Redesigning a minibinder against a TIR domain-containing protein

The target was a TIR domain-containing protein from unclassified Spirulinaceae, possibly a single domain of it.

Target sequence: MAKRVFFSFHYQDALDFRASVVRNHWLNNPESQAAGFFEAPAWTATEPQDLARAKQLSDQALAGTSSTCVLIGTQTYQQPQVRYEIMRSIKNGNPVSGIHINSLKGRNGNTKSRGKNPFKYLGIEFSGSGYRAMLWELIDDRWQRYNELDRSFSYICQRVKPEQRGKFLELAALVPVRDWMVNAGYKNLAKWL

Starting minibinder: MPDPYLSHLKGEFGRFVLDNFDALLDAFERFLRERGITDLTVEEFEQRFVAFAREAYERYLRQ

Predicted structure:
Amino acid sequence: MAKRVFFSFHYQDALDFRASVVRNHWLNNPESQAAGFFEAPAWTATEPQDLARAKQLSDQALAGTSSTCVLIGTQTYQQPQVRYEIMRSIKNGNPVSGIHINSLKGRNGNTKSRGKNPFKYLGIEFSGSGYRAMLWELIDDRWQRYNELDRSFSYICQRVKPEQRGKFLELAALVPVRDWMVNAGYKNLAKWL
Amino acid sequence: MPDPYLSHLKGEFGRFVLDNFDALLDAFERFLRERGITDLTVEEFEQRFVAFAREAYERYLRQ
Repeated sequence: MAKRVFFSFHYQDALDFRASVVRNHWLNNPESQAAGFFEAPAWTATEPQDLARAKQLSDQALAGTSSTCVLIGTQTYQQPQVRYEIMRSIKNGNPVSGIHINSLKGRNGNTKSRGKNPFKYLGIEFSGSGYRAMLWELIDDRWQRYNELDRSFSYICQRVKPEQRGKFLELAALVPVRDWMVNAGYKNLAKWL
Repeated sequence: MPDPYLSHLKGEFGRFVLDNFDALLDAFERFLRERGITDLTVEEFEQRFVAFAREAYERYLRQ
């Protein structure tokens, strides 16, 4: 059974080899497939007016994947591309997970600071009927509508469980996050993805 | 990626739904709540929403 996983990360974590360690481990099974921007950044800081094209590249890379894994470095939680890929994954119905990779030694032979959990900076609100979802992001300690996916703010979803209806949840309440070294990612990656 | 439940809508009606999606969906949920309708599959919800939106569209055309 072929399984294609989208890896979302800050490109700096590809440049320092951390993202590639996880990707290469995933690909040890010949039926495993990986998507993501390991070879060149899809979203550059210098192209804010070309955002529609950058979103299109992320959407195309997400197509045909069965789950999304966020590789969490020090600055990952701030990255607009990562936030977008998480939110697009949620709306598409892809399962999402996160892995802290700061404890991998990078290009310089050192570990680095644990980044903040990006899922604490993203939220989902469900309507009372449970069929409508709305996405939010935390910027400067204020929750703001996440307007970067499509023209509409809300979307139709599979009906959520009664306890979630009419609730706002941080994505951290829904998305499992592990640490590559602490949680033995080399043994457990396939179970997580 | 388009909304998977509404990707089939086309033409002027499809544009009307997309342009007014949040308002229509909010009104439709209110409609269901007022009538106590609670046990729909997502497919039934979508079908009834489209029918609700078509009635709204026909009223819009008469203005």

All structures and binding outcomes here are computational predictions, and none comes from an assay.

The first step was D22E/F45V. Binder D22, in helix 1, had packed against target S152 and F153 and hydrogen-bonded to the F153 and S154 backbone and the S154 side chain. Binder F45, in helix 2, had rested on target Y131 and I156. The variant was predicted to perform far worse than the starting design and was dropped. No reliable binding mode emerged. Glutamate may have overreached the backbone groups, or valine may have left a hydrophobic gap.

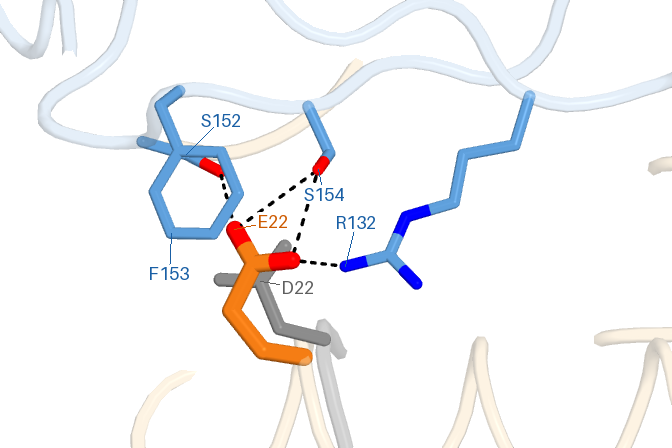
D22E near target R132, S152, F153 and S154, with the old side chain gray, the new one orange and target residues blue. In every panel, a dashed line is a polar contact in that particular model; a bond that most other predictions lack is treated as absent in the text.

Next came M1K/E29W. The binder's terminal M1 had grazed target N92 and D150, while E29 in helix 1 had hydrogen-bonded to target S127 and S129 and formed a salt bridge with R132. The variant was probably a much weaker binder than the starting design and was discarded. Its placement was uncertain. Tryptophan cannot reproduce a carboxylate's polar contacts, a plausible cause, though M1K was not tested separately.

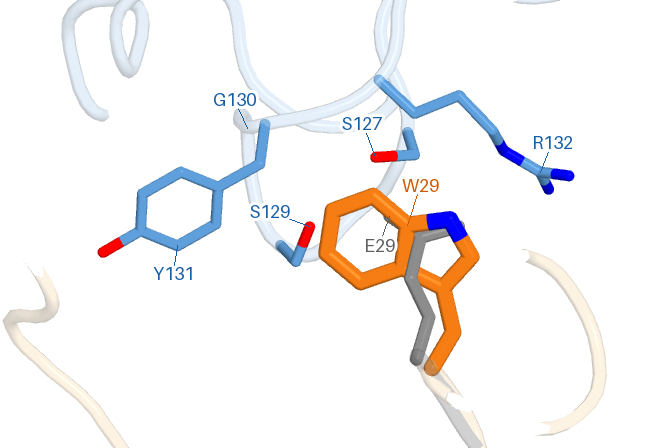
E29W, overlaid on the earlier pose, near target S127, S129, Y131 and R132.

In L25H/L40I, the old helix 1 leucine had packed against target R132 and I156, and the binder's loop residue L40 had hydrogen-bonded through its backbone to target Y131. Predicted affinity fell sharply, so the starting design stayed. The model found no convincing complex. Polar histidine may have suited the packing site poorly, or beta-branched isoleucine may have disturbed the loop.

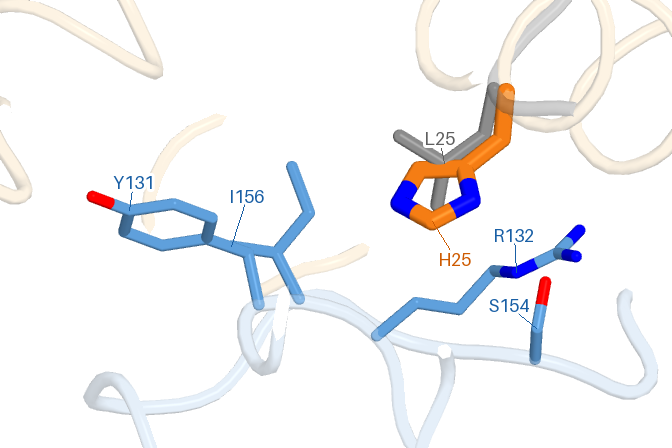
L25H, overlaid on the earlier pose, near target Y131, R132, S154 and I156.

R15E changed a helix 1 arginine that had no consistent contact with the target. The prediction flagged an affinity gain, and this became the best design so far. E15 formed a salt bridge with target R151, and binder L18 now packed against that same arginine. Reversing the charge probably turned an unfavorable neighbor of R151 into a partner, alongside binder D19, which had paired with it from the start.

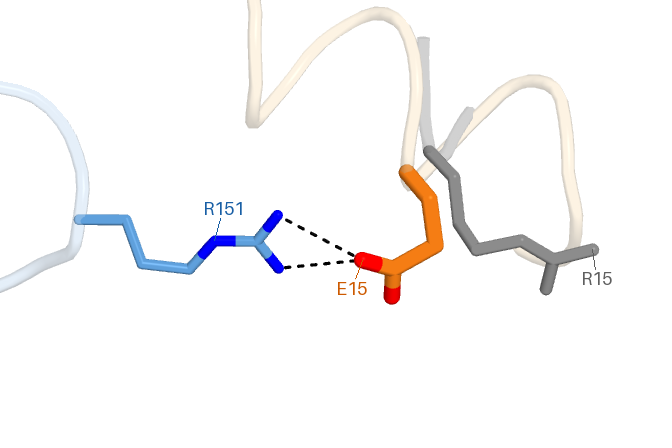
R15E beside target R151.

The following step, L25F/D26T, altered neighbors in helix 1. L25 had lain against target R132 and I156, and D26 had formed a salt bridge with R132. The computed effect on binding was a reduction, and the pair was not kept. The binder took a different pose, with F25 against target S20 and T26 just brushing F38. A bulkier residue at 25, the missing charge at 26, or both may have made the original site less attractive.

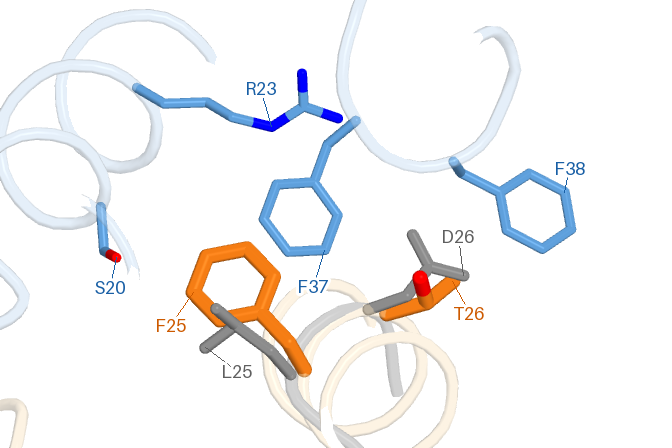
L25F/D26T near target S20, R23, F37 and F38, with the old binder overlaid on the new pose.

E46Q removed the charge from a helix 2 residue that had packed against target I156. Predicted affinity was maintained, and the best design so far kept E46. Q46 made no lasting contact with the target, which suggested that the glutamate's packing had contributed little.

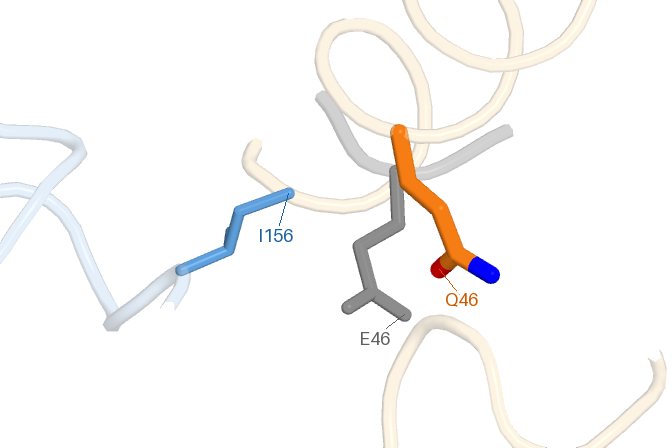
E46Q beside target I156.

F16Y added a hydroxyl to a helix 1 phenylalanine with no regular target contact. The variant was predicted to perform on par with the best design so far and was not adopted. Y16 also stayed clear of the target, so the hydroxyl apparently had no partner there.

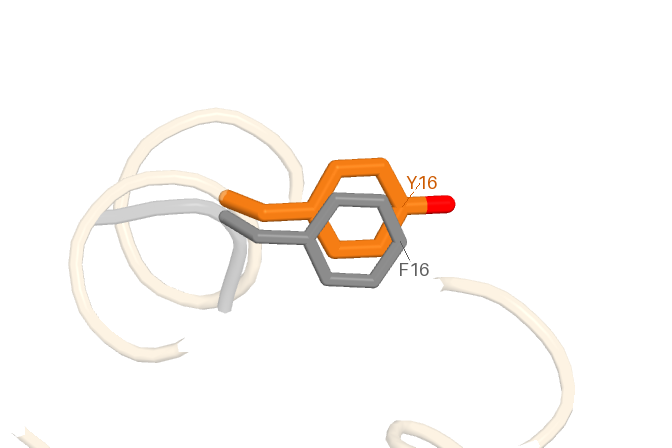
F16Y, with no target residue close enough to be drawn.

Then came D22R/V42A. Binder D22 had contacted target R132 and the S152 to S154 stretch, and V42 in helix 2 had packed against target Q158. The variant was probably the weaker binder and was set aside. It bound in another pose, where R22 lay on target F38 and paired with E39, while A42 touched target R18 and made a backbone hydrogen bond with K105. A long cation seemed a poor match for the aspartate's site near R132, although the smaller residue at 42 could also have mattered.

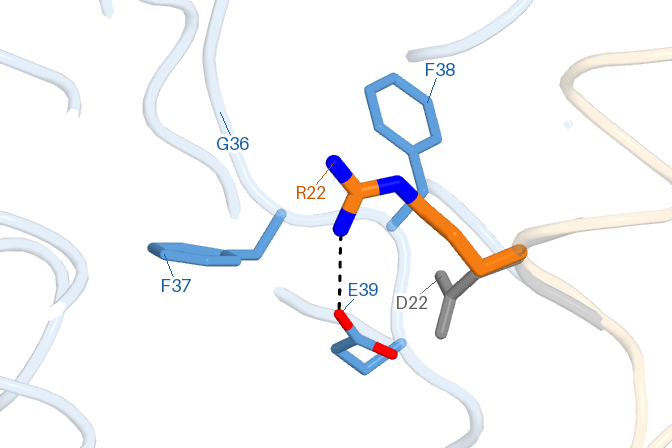
D22R near target G36, F37, F38 and E39, with the old binder overlaid on the new pose.

F21L/F49L replaced two aromatic residues. F21 in helix 1 had packed against target S152, S154 and I156, while F49 in helix 2 had only skimmed I156. Modelled affinity rose, and both changes were carried forward. L21 retained only S152, L49 still skimmed I156, and binder L25 lost its I156 contact. Elsewhere, binder D3 gained a salt bridge with target K91, and V42 reached target Y131. Smaller side chains may have let the helices settle differently, but neither change could be credited alone.

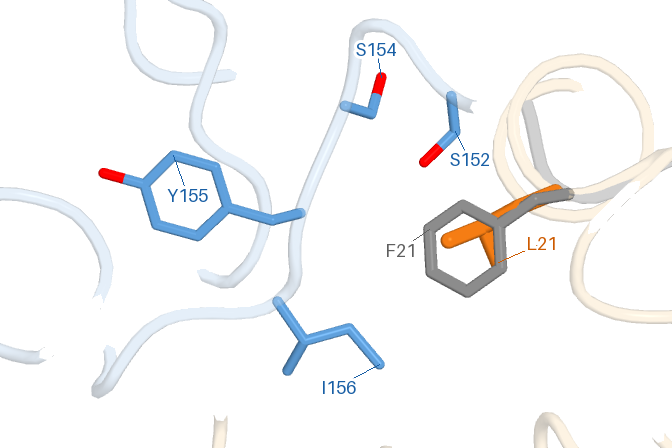
F21L near target S152, S154, Y155 and I156.

T38D/D39Y changed the loop between the binder's helices. T38 had made a backbone hydrogen bond to target R159, and D39 had lightly touched Y131 and R159. The prediction flagged a large affinity loss, and the pair was dropped. D38 kept the backbone bond, but Y39 found no stable contact, the pose shifted, and binder D3 lost target K91. The original residues may have supported the loop's shape, since their direct contacts hardly explained so large an effect.

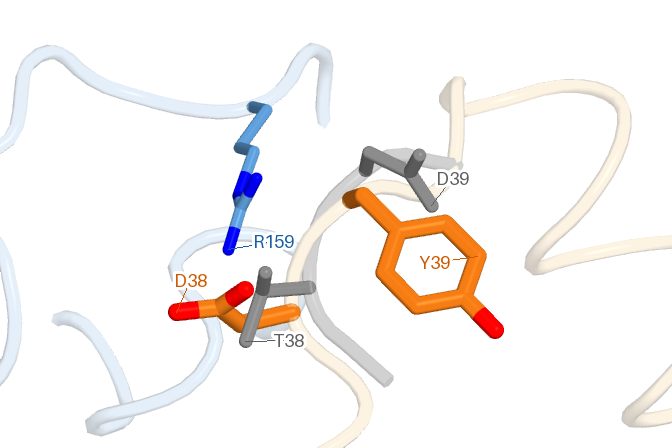
T38D/D39Y beside target R159.

P4K/E46A involved the binder's N-terminal loop and helix 2, where neither old residue was in steady contact with the target at this stage. The computed effect on binding was an improvement, making this the best design so far. K4 stayed off the target and A46 grazed I156. Binder M1 gained a backbone hydrogen bond to target D150, while D3 left K91 to pack against I156 and hydrogen-bond to its backbone. The benefit was probably indirect, through repositioning of the N-terminal loop, and could not be assigned to either change.

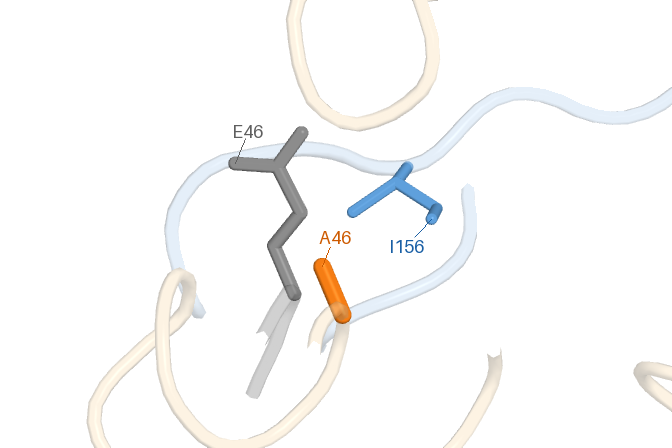
E46A beside target I156.

L18D/L40F followed. Binder L18 had packed against target R151, and L40 had supplied the backbone hydrogen bond to Y131. Predicted affinity decreased steeply, and neither change was kept. No dependable pose was obtained. Aspartate is short and a poor helix former, while phenylalanine could have crowded the loop, so either might have been responsible.

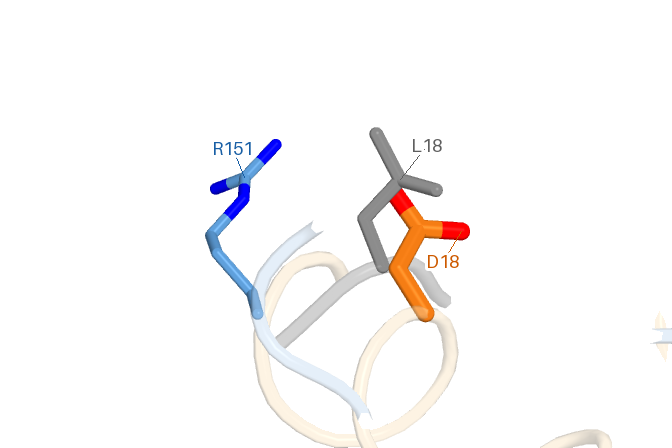
L18D, overlaid on the earlier pose, beside target R151.

P2S changed an N-terminal proline that had made only glancing contact with target K91 and D150. The variant was predicted to perform far worse than the best design so far, so P2 stayed. The binder could not be placed with confidence. Such faint contacts did not explain the loss, but proline's rigidity may have helped position M1 and D3.

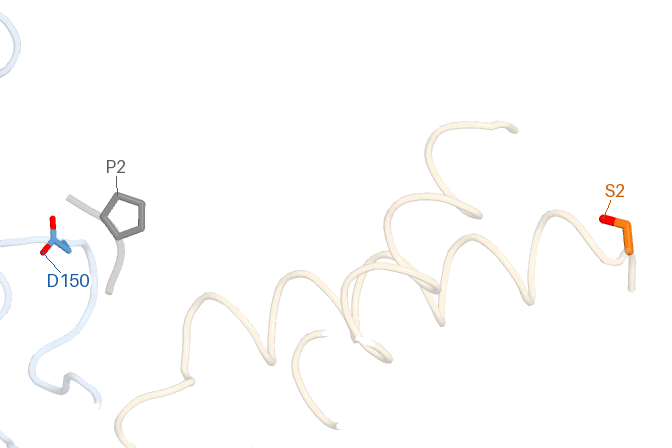
P2S, overlaid on the earlier pose, beside target D150.

D22Q replaced the aspartate that contacted target S152, hydrogen-bonded to the F153 and S154 backbone and, in this design, also formed a salt bridge with R132. The variant was probably a far weaker binder and was discarded. Q22 hydrogen-bonded to S152 and S154 and packed against F153, but the bonds to the target backbone and to R132 disappeared, as did binder D3's packing against I156. A longer, neutral amide apparently could not stand in for a compact carboxylate.

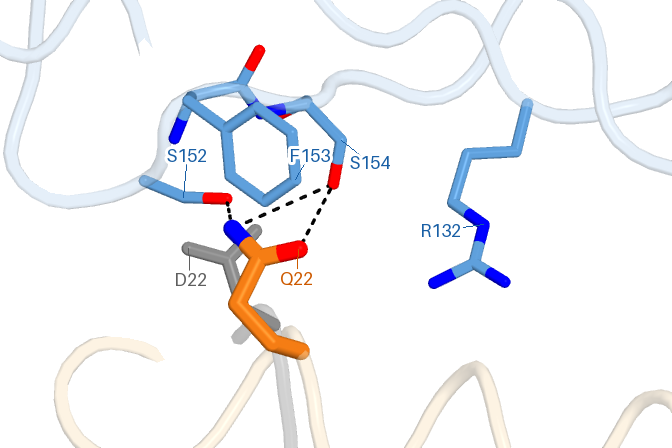
D22Q near target R132, S152, F153 and S154.

D22P changed the same aspartate, with its contacts to target R132 and S152 to S154. Predicted affinity fell heavily, and D22 was retained. There was no credible bound arrangement. Proline offers no side-chain hydrogen bonds and probably also distorted helix 1.

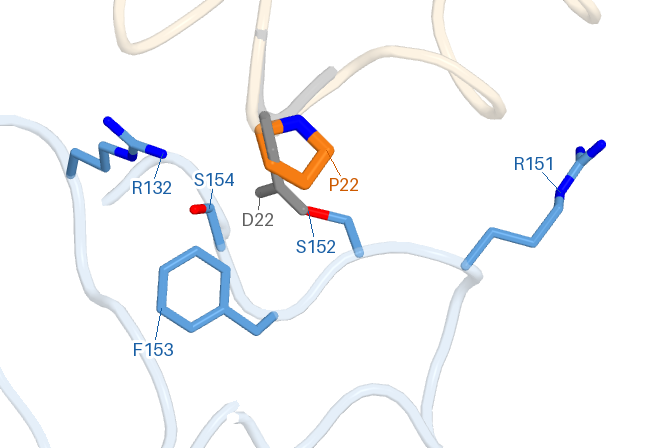
D22P, overlaid on the earlier pose, near target R132, R151, S152, F153 and S154.

F45L altered the helix 2 ring that had spanned target Y131 and I156. The prediction flagged a large affinity loss, and F45 stayed. L45 reached only Y131. The binder also lost the M1 bond to target D150, the D3 packing against I156 and the D22 backbone bond to R132. The ring's size and shape seemed necessary to bridge both hydrophobic residues and keep the rest of the interface seated.

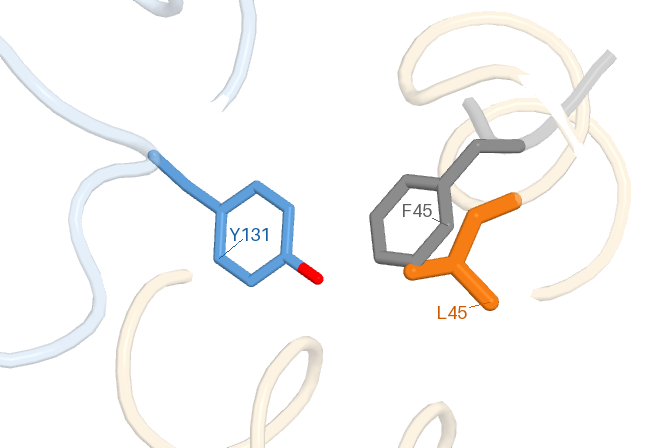
F45L beside target Y131, with the old binder overlaid on the new pose.

L18E changed the helix 1 leucine that had packed against target R151. The computed effect on binding was an improvement, and the change was kept. E18 preserved the packing and added a salt bridge with R151, although binder D22 lost its salt bridge with R132. Glutamate probably had enough length to lie along the arginine while pairing with its charge. This suggested that the L18D/L40F loss had come from aspartate's shape or from L40F, rather than from negative charge at 18.

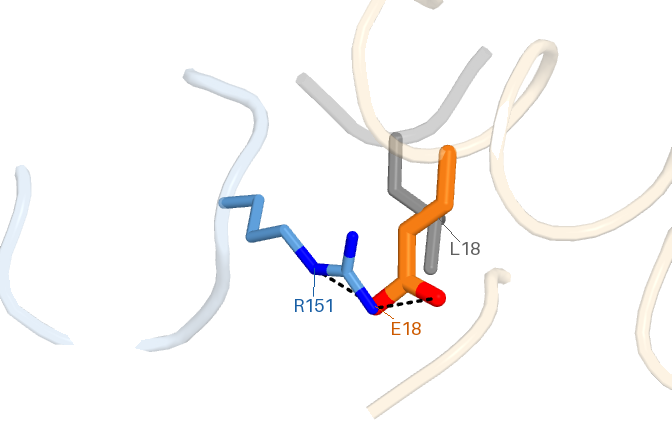
L18E beside target R151.

The best design overall carried P4K/R15E/L18E/F21L/E46A/F49L. It was predicted to bind far better than the starting design, with a confidently modelled interface.

Final minibinder: MPDKYLSHLKGEFGEFVEDNLDALLDAFERFLRERGITDLTVEEFAQRLVAFAREAYERYLRQ

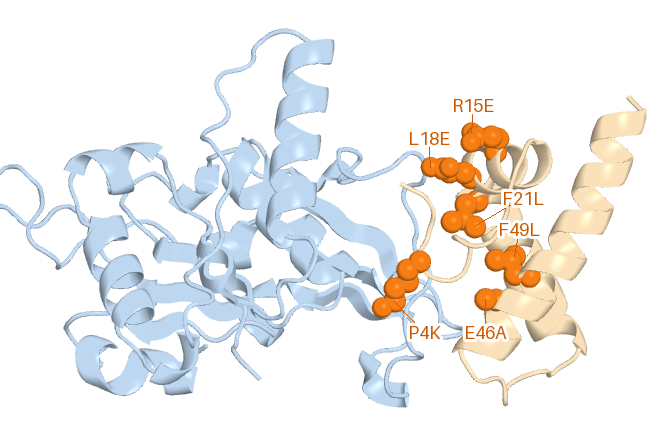
The final complex, with the target pale blue, the binder pale orange and side chains that differ from the start as orange spheres.

For this target, the predictions favored an acidic face on binder helix 1. E15, E18 and D19 paired with target R151, while D26 and E29 paired with R132, and E29 also hydrogen-bonded to S127 and S129. Position 22 favored aspartate, whose short carboxylate engaged the F153 and S154 backbone. Glutamine and proline there were each very costly on their own, and variants containing glutamate or arginine also scored poorly.

The predictions also favored hydrophobic packing beside those charges: phenylalanine at binder position 45 across target Y131 and I156, valine at 42 against Y131 and Q158, and leucines at 21 and 25 against S152 and R132, respectively. In the N-terminal loop, D3, Y5 and L6 covered target I156, with P2 perhaps holding them in place, while L40 in the connecting loop bonded to Y131 through its backbone. Binder positions 16 and 46 tolerated the substitutions tried. The clearest things to avoid were replacing D22 or P2, shrinking F45 and putting a positive charge at 15 near target R151. Changes to L25, D26, E29 and loop residues 38 to 40 also looked risky, though these were tested only in pairs.